The target is a bacterial helicase-related protein, or possibly one domain of it. Its site consists of largely hydrophobic β-strands bordered by loops and helices, and the binder is a nanobody. All structures and binding outcomes described here are computed, not measured.

Target sequence: MIELLTKKHPKEKVLVFSQFADTVRYLERRLKGAGVNAMAAVSGDTSDPTSFAWRFSPGSNNKRDKIKIAEELRVLIATDVLSEGQNLQDGAILVNYDLP

Starting nanobody: QVQLQESGGGLVQAGGSLTLSCAVSGLSVRTLQVGWFRQAPGKEREFVAAITGIAGIKYYTDSVKGRFTISRDNAKNTVFLQMNSLKPEDTAVYYCAATASEITRLGPRPSDMDYWGQGTQVTVSS

Predicted structure:
């Protein structure tokens, strides 16, 4: 995971999906500790998940004028709370962390 | 082995609608990225839409946004492409494709896909 985000795809937008909120929190902690910036985690207990979708995908949501560069996210770690209801199409890479 | 079988192609008038189906065998559609590509005469095969992974993340090329909808039925292990407001420029052979990668591009290129169907012709008349 860390090598993927820091060496293989250091500038591309990455969406990391897990079904489990505990896994999302674990990944957030580990990646912050490894120096991954412009990152946020979203789970079922997150207030206003739409604002994170706009920060991750401002182009595809027509929010470029509202989202400052400093607020823009490169890495979004999420549960299915963001799936069917949000536009994440600025993303380039999807990681399915839970696949066996 | 993963196998893909497209159906639903045909001739339709401009402004009309058509639904393509891709029946998948060998693996669950939930563990795959499944996408539709198309190739018009004299052009390269191009990405149209994909639905990816357990979360079912959908991604569309710009020219079909708002007109095409990708979906899937996990019980039938089948992916669908609903094509509305069809235009003559949508005329192409449509291919279903899949990859079993845990790491994918949201808008895959043809070279990113491991498995391909045989294609189904869609012709949109004036």
């Amino acid at each position: 995971m860390i090598e993927l985000l820091t060496k293989k795809h250091p500038k591309e937008k990455v969406l990391v999906f897990s079904q489990f909120a505990d896994t999302v929190r674990y990944l957030e902690r580990r990646l912050k500790g490894a120096g991954v910036n412009a990152m946020a985690a979203v789970s079922g207990d997150t207030s206003d998940p739409t604002s994170f979708a706009w920060r991750f995908s401002p182009g595809s949501n027509n929010k470029r004028d509202k989202i400052k560069i400093a607020e823009e996210l490169r890495v979004l770690i999420a549960t299915d709370v963001l799936s069917e209801g949000q536009n994440l199409q600025d993303g380039a890479i999807l990681v399915n962390y839970d696949l066996p | 082995q993963v196998q893909l079988q497209e159906s639903g192609g045909g001739l339709v008038q401009a402004g009309g609608s058509l639904t393509l189906s891709c029946a998948v065998s060998g693996l669950s559609v939930r563990t795959l990225q499944v996408g539709w590509f198309r190739q018009a005469p004299g052009k390269e095969r191009e990405f149209v839409a994909a639905i990816t992974g357990i979360a079912g993340i959908k991604y569309y090329t710009d020219s079909v946004k708002g007109r095409f909808t990708i979906s899937r039925d996990n019980a039938k292990n089948t992916v669908f492409l609903q094509m509305n407001s069809l235009k003559p420029e949508d005329t192409a052979v449509y291919y279903c494709a899949a990859t079993a990668s845990e790491i994918t591009r949201l808008g895959p290129r043809p070279s990113d896909m491991d498995y391909w169907g045989q294609g189904t012709q869609v012709t949109v008349s004036s």

Residues are numbered sequentially along each chain. In the starting model, CDR3 residues Glu102, Thr104 and Leu106 pair their backbones with target Asn96, Leu94 and Ala92, while Arg105 forms a salt bridge with target Glu12. CDR2 covers target Leu15, Phe17, Gln89 and Leu94, and CDR1 reaches target Leu99. This design is the initial running best.

The first mutant, A55L/R105K, ranks level with the start, which is retained. Leu55 extends the alanine's contact with target Phe17 to Leu15 and Asp80, whereas Lys105 gives up the salt bridge to target Glu12. A gain and a loss may cancel, or neither may matter much.

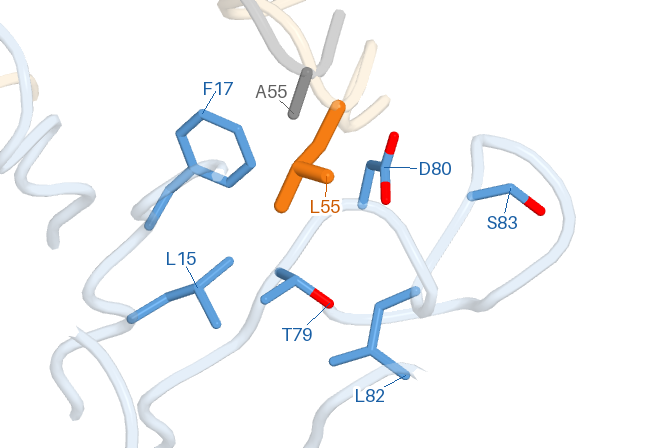
A55L is shown near target Leu15, Phe17 and Asp80, with the old side chain gray, the new one orange and target residues blue. Only one of the repeated predictions is pictured each time, with dashes for its possible hydrogen bonds; a bond that most other predictions lack is treated as absent in the text.

With E102R/T104Q, predicted binding is stronger, and this mutant becomes the running best. Both positions keep their backbone pairing, and Arg102 adds hydrogen bonds to target Asn96 and the backbone of Leu99. Arginine can donate to a carbonyl where glutamate cannot, which may explain the gain, although Gln104 could also contribute.

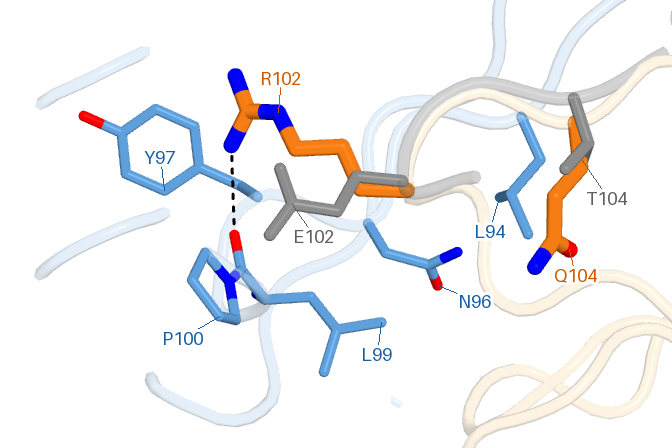
E102R/T104Q is shown with target Leu94, Asn96 and Leu99.

I54P/G107R ranks higher and is carried forward. Pro54 still lies against target Phe17 but exchanges Leu99 for Asn96, to which the backbone of binder Gly53 now bonds. Position 107 has no stable contact before or after. Proline may favorably restrict the shape of CDR2, but its effect is not isolated.

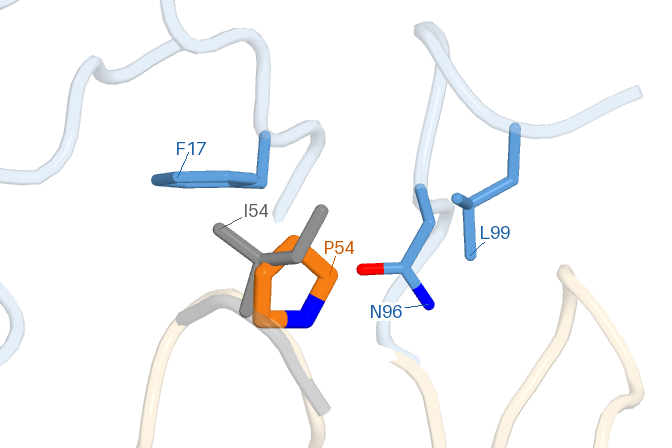
I54P is shown beside target Phe17, Asn96 and Leu99.

R30S/R102K/Q104R is predicted to be tolerated, without displacing the running best. Lys102 bonds to the target backbone at Tyr97 and Leu99, suggesting that lysine can fill the role of arginine. Arg104 preserves the pairing with target Leu94, and binder position 30 stays out of steady contact.

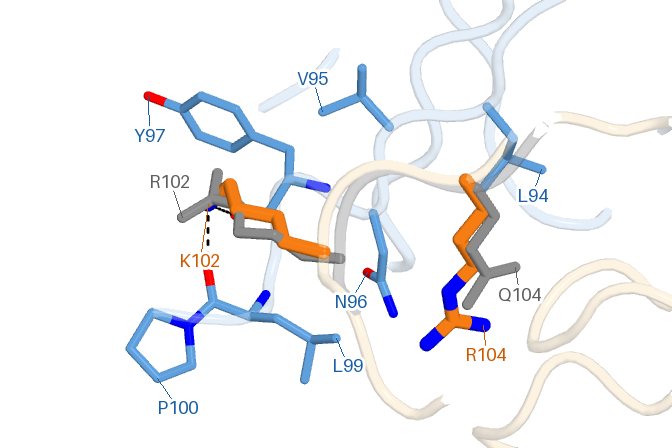
R102K/Q104R is shown along target Leu94 to Tyr97, with Leu99 and Pro100.

K58L/R105W leaves predicted binding essentially unchanged and is not kept. Binder position 58 only grazes the target with either side chain. Trp105 trades the salt bridge with target Glu12 for packing against His9 and Ala92, while retaining Ile93, so the bridge again appears dispensable.

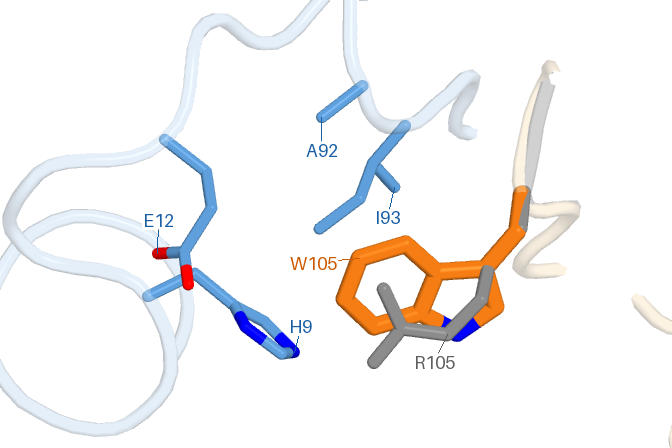
R105W is shown with target His9, Glu12, Ala92 and Ile93.

T52L/Y59M is predicted to be advantageous and becomes the running best. Leu52 and Met59 keep their predecessors' partners, target Leu94 and Gln89 respectively. Binder Ile57 also settles against target Leu94, and binder Lys65 gains a hydrogen bond to target Gln89. Leucine plausibly suits this nonpolar patch better than threonine, though either mutation could be responsible.

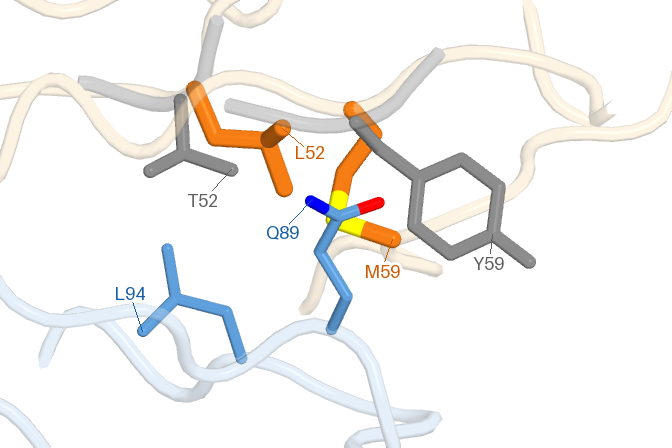
T52L/Y59M is shown with target Gln89 and Leu94.

For L52W/I57A, predicted binding is much weaker, and the running best stands. Trp52 still meets target Leu94, but Ala57 loses that contact, and binder Pro54 and Ala55 separate from target Leu99 and Phe17. The bulky indole may displace CDR2, while the alanine may leave hydrophobic surface uncovered.

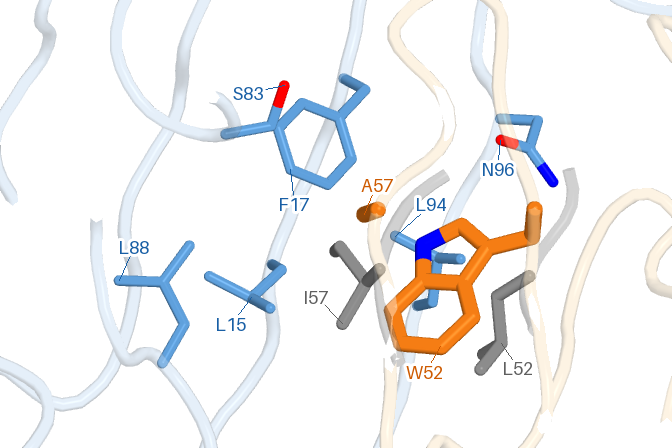
L52W/I57A is shown among target Leu15, Phe17, Ser83 and Leu94.

R102V/L106S ranks far lower and is discarded. Backbone pairing survives at both positions, and Val102 keeps the arginine's contact with target Leu99. Ser106 bonds to the target backbone but loses the leucine's packing against Gly91, Ile93 and Leu94. Lost hydrophobic burial is a likely cause, although valine also removes a side-chain hydrogen-bond donor.

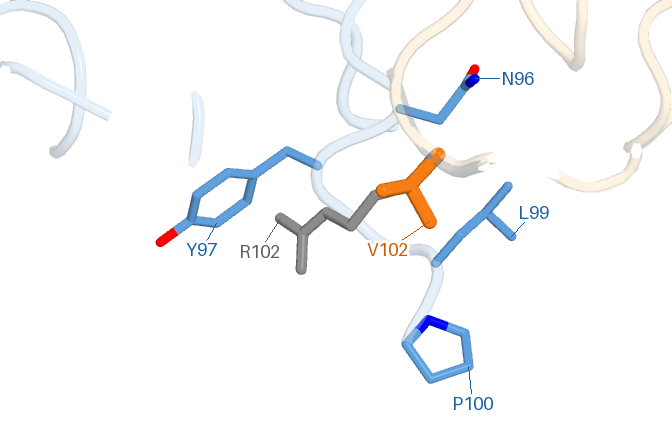
R102V is shown beside target Asn96, Tyr97 and Leu99.

L52R/P54I is predicted to be severely damaging and is set aside. Arg52 brings a charged side chain against target Leu94, probably a poor match. Ile54 loses the proline's packing against target Asn96 and Leu99, and binder Arg105 disengages from target Glu12 and Ile93, suggesting a disturbance beyond CDR2.

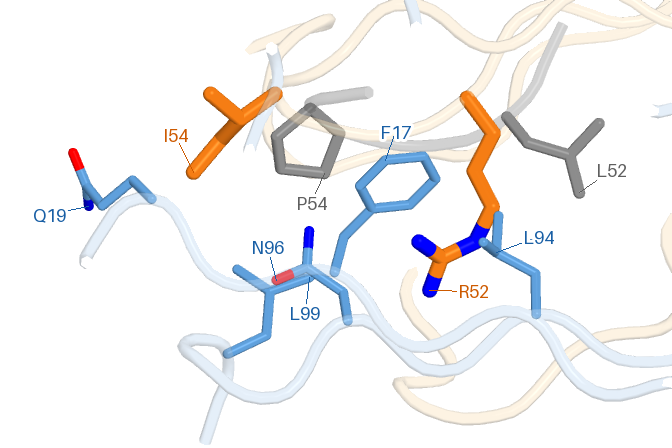
L52R/P54I is shown with target Phe17, Gln19, Leu94 and Asn96.

Predicted binding is far weaker with A55Y/Q104L/L106I, which is not retained. In the running best, Gln104 has by now acquired a side-chain hydrogen bond to target Asn96, which leucine cannot make. Ile106 exchanges target Leu94 for Leu15. These losses may outweigh the new contacts of Tyr55 with target Gln19 and Asp98.

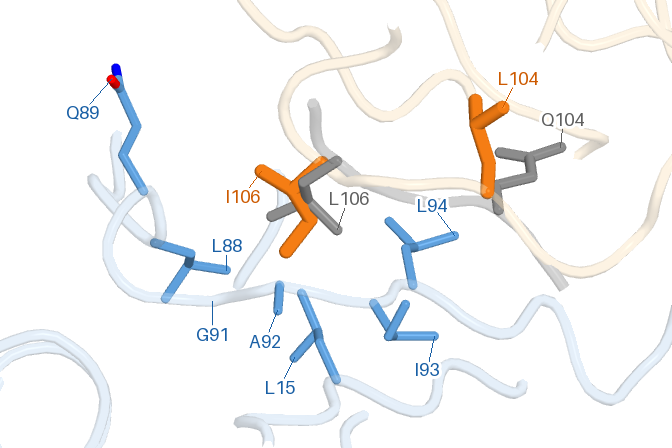
Q104L/L106I is shown with target Leu15 and Gly91 to Leu94.

P54A/Q104T ranks lower, leaving the running best in place. Ala54 touches target Phe17 instead of Asn96 and Leu99. Thr104 maintains its backbone pairing but, perhaps because it is shorter than glutamine, misses the bond to target Asn96. Both mutations thus withdraw contact from the same residue.

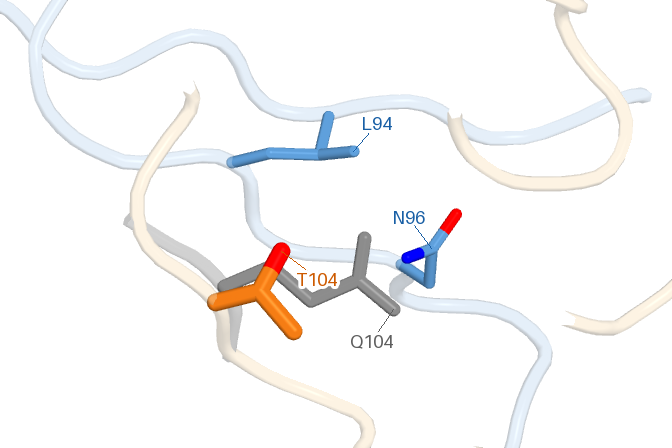
Q104T is shown beside target Leu94 and Asn96.

Q33E/G56R/T99H gives stronger predicted binding and becomes the running best. None of these binder positions contacts the target consistently, before or after mutation. The only addition is packing between binder Ile103 and target Val95, so the contacts leave the improvement largely unexplained.

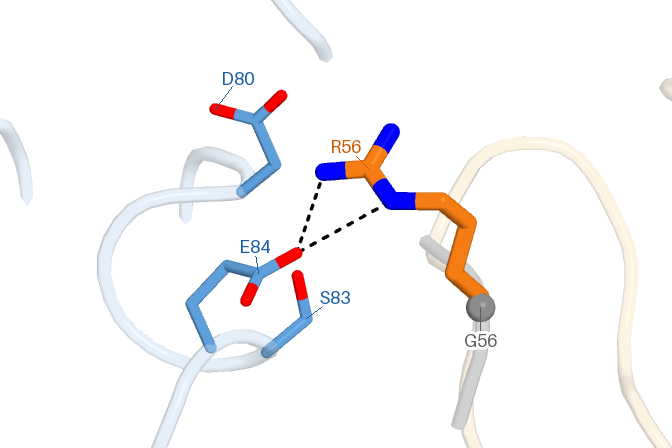
G56R is shown with target Asp80, Ser83 and Glu84.

I57Y/K58T makes no appreciable difference to the ranking and is not adopted. Tyr57 preserves the isoleucine's contacts with target Leu15 and Leu94 and extends to Ser83 and Leu88, while Thr58 has no steady partner. There seems to be room for a ring at position 57, without evident benefit.

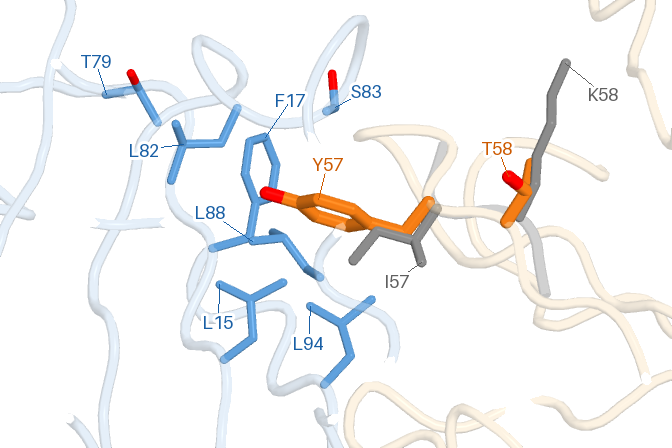
I57Y/K58T is shown among target Leu15, Ser83, Leu88 and Leu94.

I103F/Q104V/R105Q is predicted to be strongly damaging and is dropped. Phe103 keeps the contacts with target Leu4 and Val95, but Val104 loses the bond to target Asn96, and Gln105 the bridge to target Glu12. Since earlier mutants tolerate losing that bridge, suspicion falls mainly on the valine or the bulkier phenylalanine.

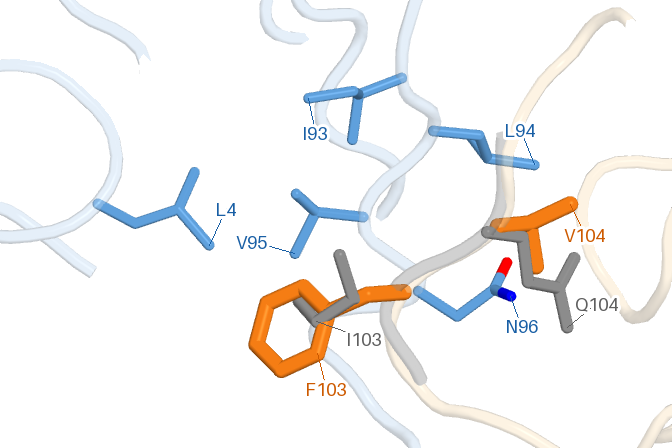
I103F/Q104V is shown with target Leu4, Val95 and Asn96.

The mutant I57L/S101N is predicted to be tolerated, and the running best is unchanged. Leu57 only brushes target Leu15 and Leu88, where isoleucine rests against Leu15 and Leu94. Asn101 loses a marginal contact with target Asn96. Looser packing at position 57 thus seems acceptable when the side chain remains large and hydrophobic.

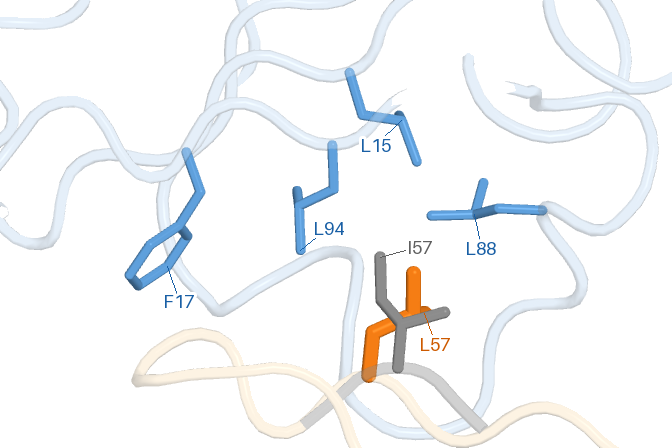
I57L is shown near target Leu15, Leu88 and Leu94.

I57S/I103N/Q104I ranks far below the running best and is rejected. Ser57 loses target Leu15 and Leu94, Asn103 scarcely reaches target Leu4 and Val95, and Ile104 cannot bond through its side chain to target Asn96. Each mutation reverses the polarity of a contacting residue, and any could contribute to the decline.

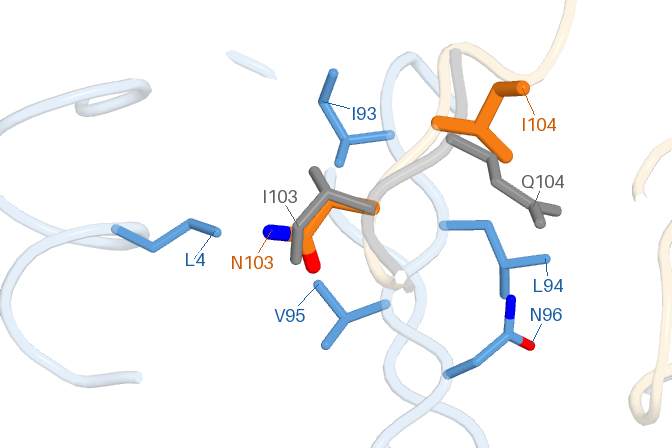
I103N/Q104I is shown with target Leu4 and Ile93 to Asn96.

With R102I/Q104L, predicted binding is much weaker, and neither mutation is kept. The model cannot place this mutant reliably, so its contacts cannot be interpreted. The replaced side chains bond to the backbone of target Tyr97 and to Asn96 in the running best, roles that aliphatic residues cannot fill.

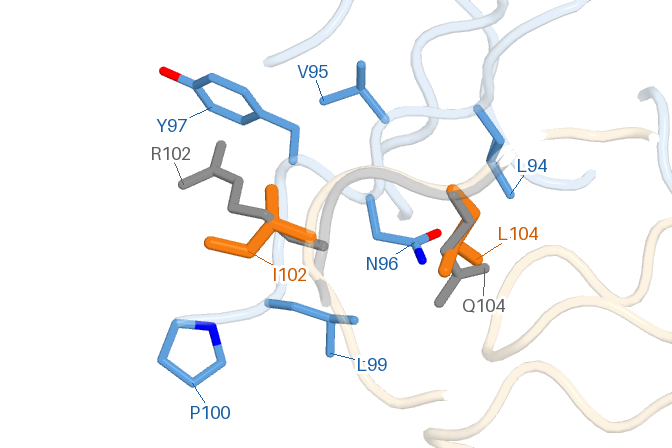
R102I/Q104L is shown with target Leu94, Asn96, Tyr97 and Leu99.

T31F/Q104I ranks far lower and is not carried forward. Phe31 contacts target Leu99 as threonine does. Ile104 gains packing against target Leu94 but forfeits the bond to Asn96, and binder Arg102 also loses a bond to that residue. This fits a preference for polarity at position 104, although a cost from Phe31 cannot be excluded.

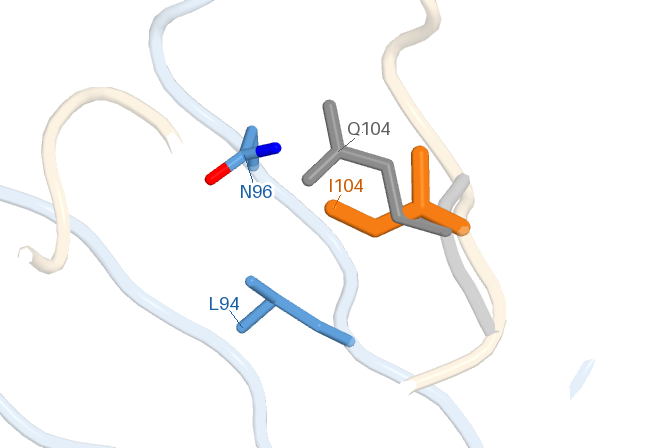
Q104I is shown next to target Leu94 and Asn96.

The best design overall combines E102R/T104Q, I54P/G107R, T52L/Y59M and Q33E/G56R/T99H. It ranks far higher than the start, and its interface is predicted with confidence.

Final nanobody: QVQLQESGGGLVQAGGSLTLSCAVSGLSVRTLEVGWFRQAPGKEREFVAAILGPARIKMYTDSVKGRFTISRDNAKNTVFLQMNSLKPEDTAVYYCAAHASRIQRLRPRPSDMDYWGQGTQVTVSS

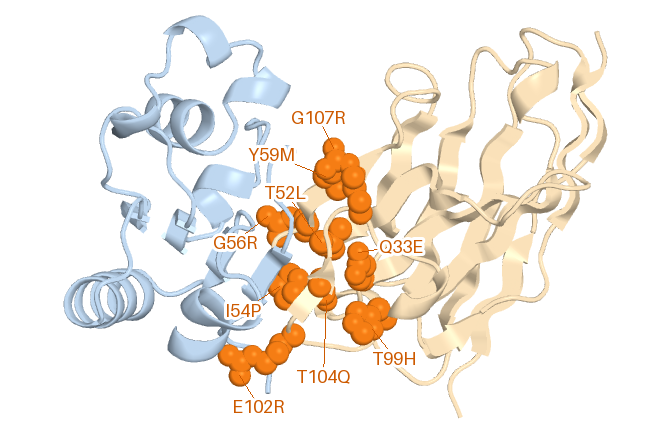
The final complex is shown with the target pale blue, the binder pale orange and side chains that differ from the start as orange spheres.

Taken together, the predictions favor a binder whose positions 102, 104 and 106 pair with the target backbone at Asn96, Leu94 and Ala92. That pairing persists in several much lower-ranked mutants, so side chains also appear to matter, although their individual roles are inferred from combined mutations. Long polar donors are preferred at binder positions 102 (arginine or lysine) and 104 (glutamine, with arginine tolerated in an earlier background), near target Asn96 and the loop that follows it. Hydrophobic residues alternate with them: Ile103 against target Leu4 and Val95, and Leu106 across target Gly91 to Leu94.

In CDR2, the predictions favor leucine at 52 over target Leu94, proline at 54 beside target Asn96 and Leu99, a sizeable hydrophobic or aromatic residue at 57 near target Leu15, and methionine at 59 against target Gln89. Binder positions 58 and 105 are more permissive, and additional contacts do not by themselves raise the ranking. The mutations to avoid are those accompanying large predicted losses: tryptophan or arginine at 52, small residues at 57, polar replacements at 103 or 106, and aliphatic residues at 102 or, most consistently, 104.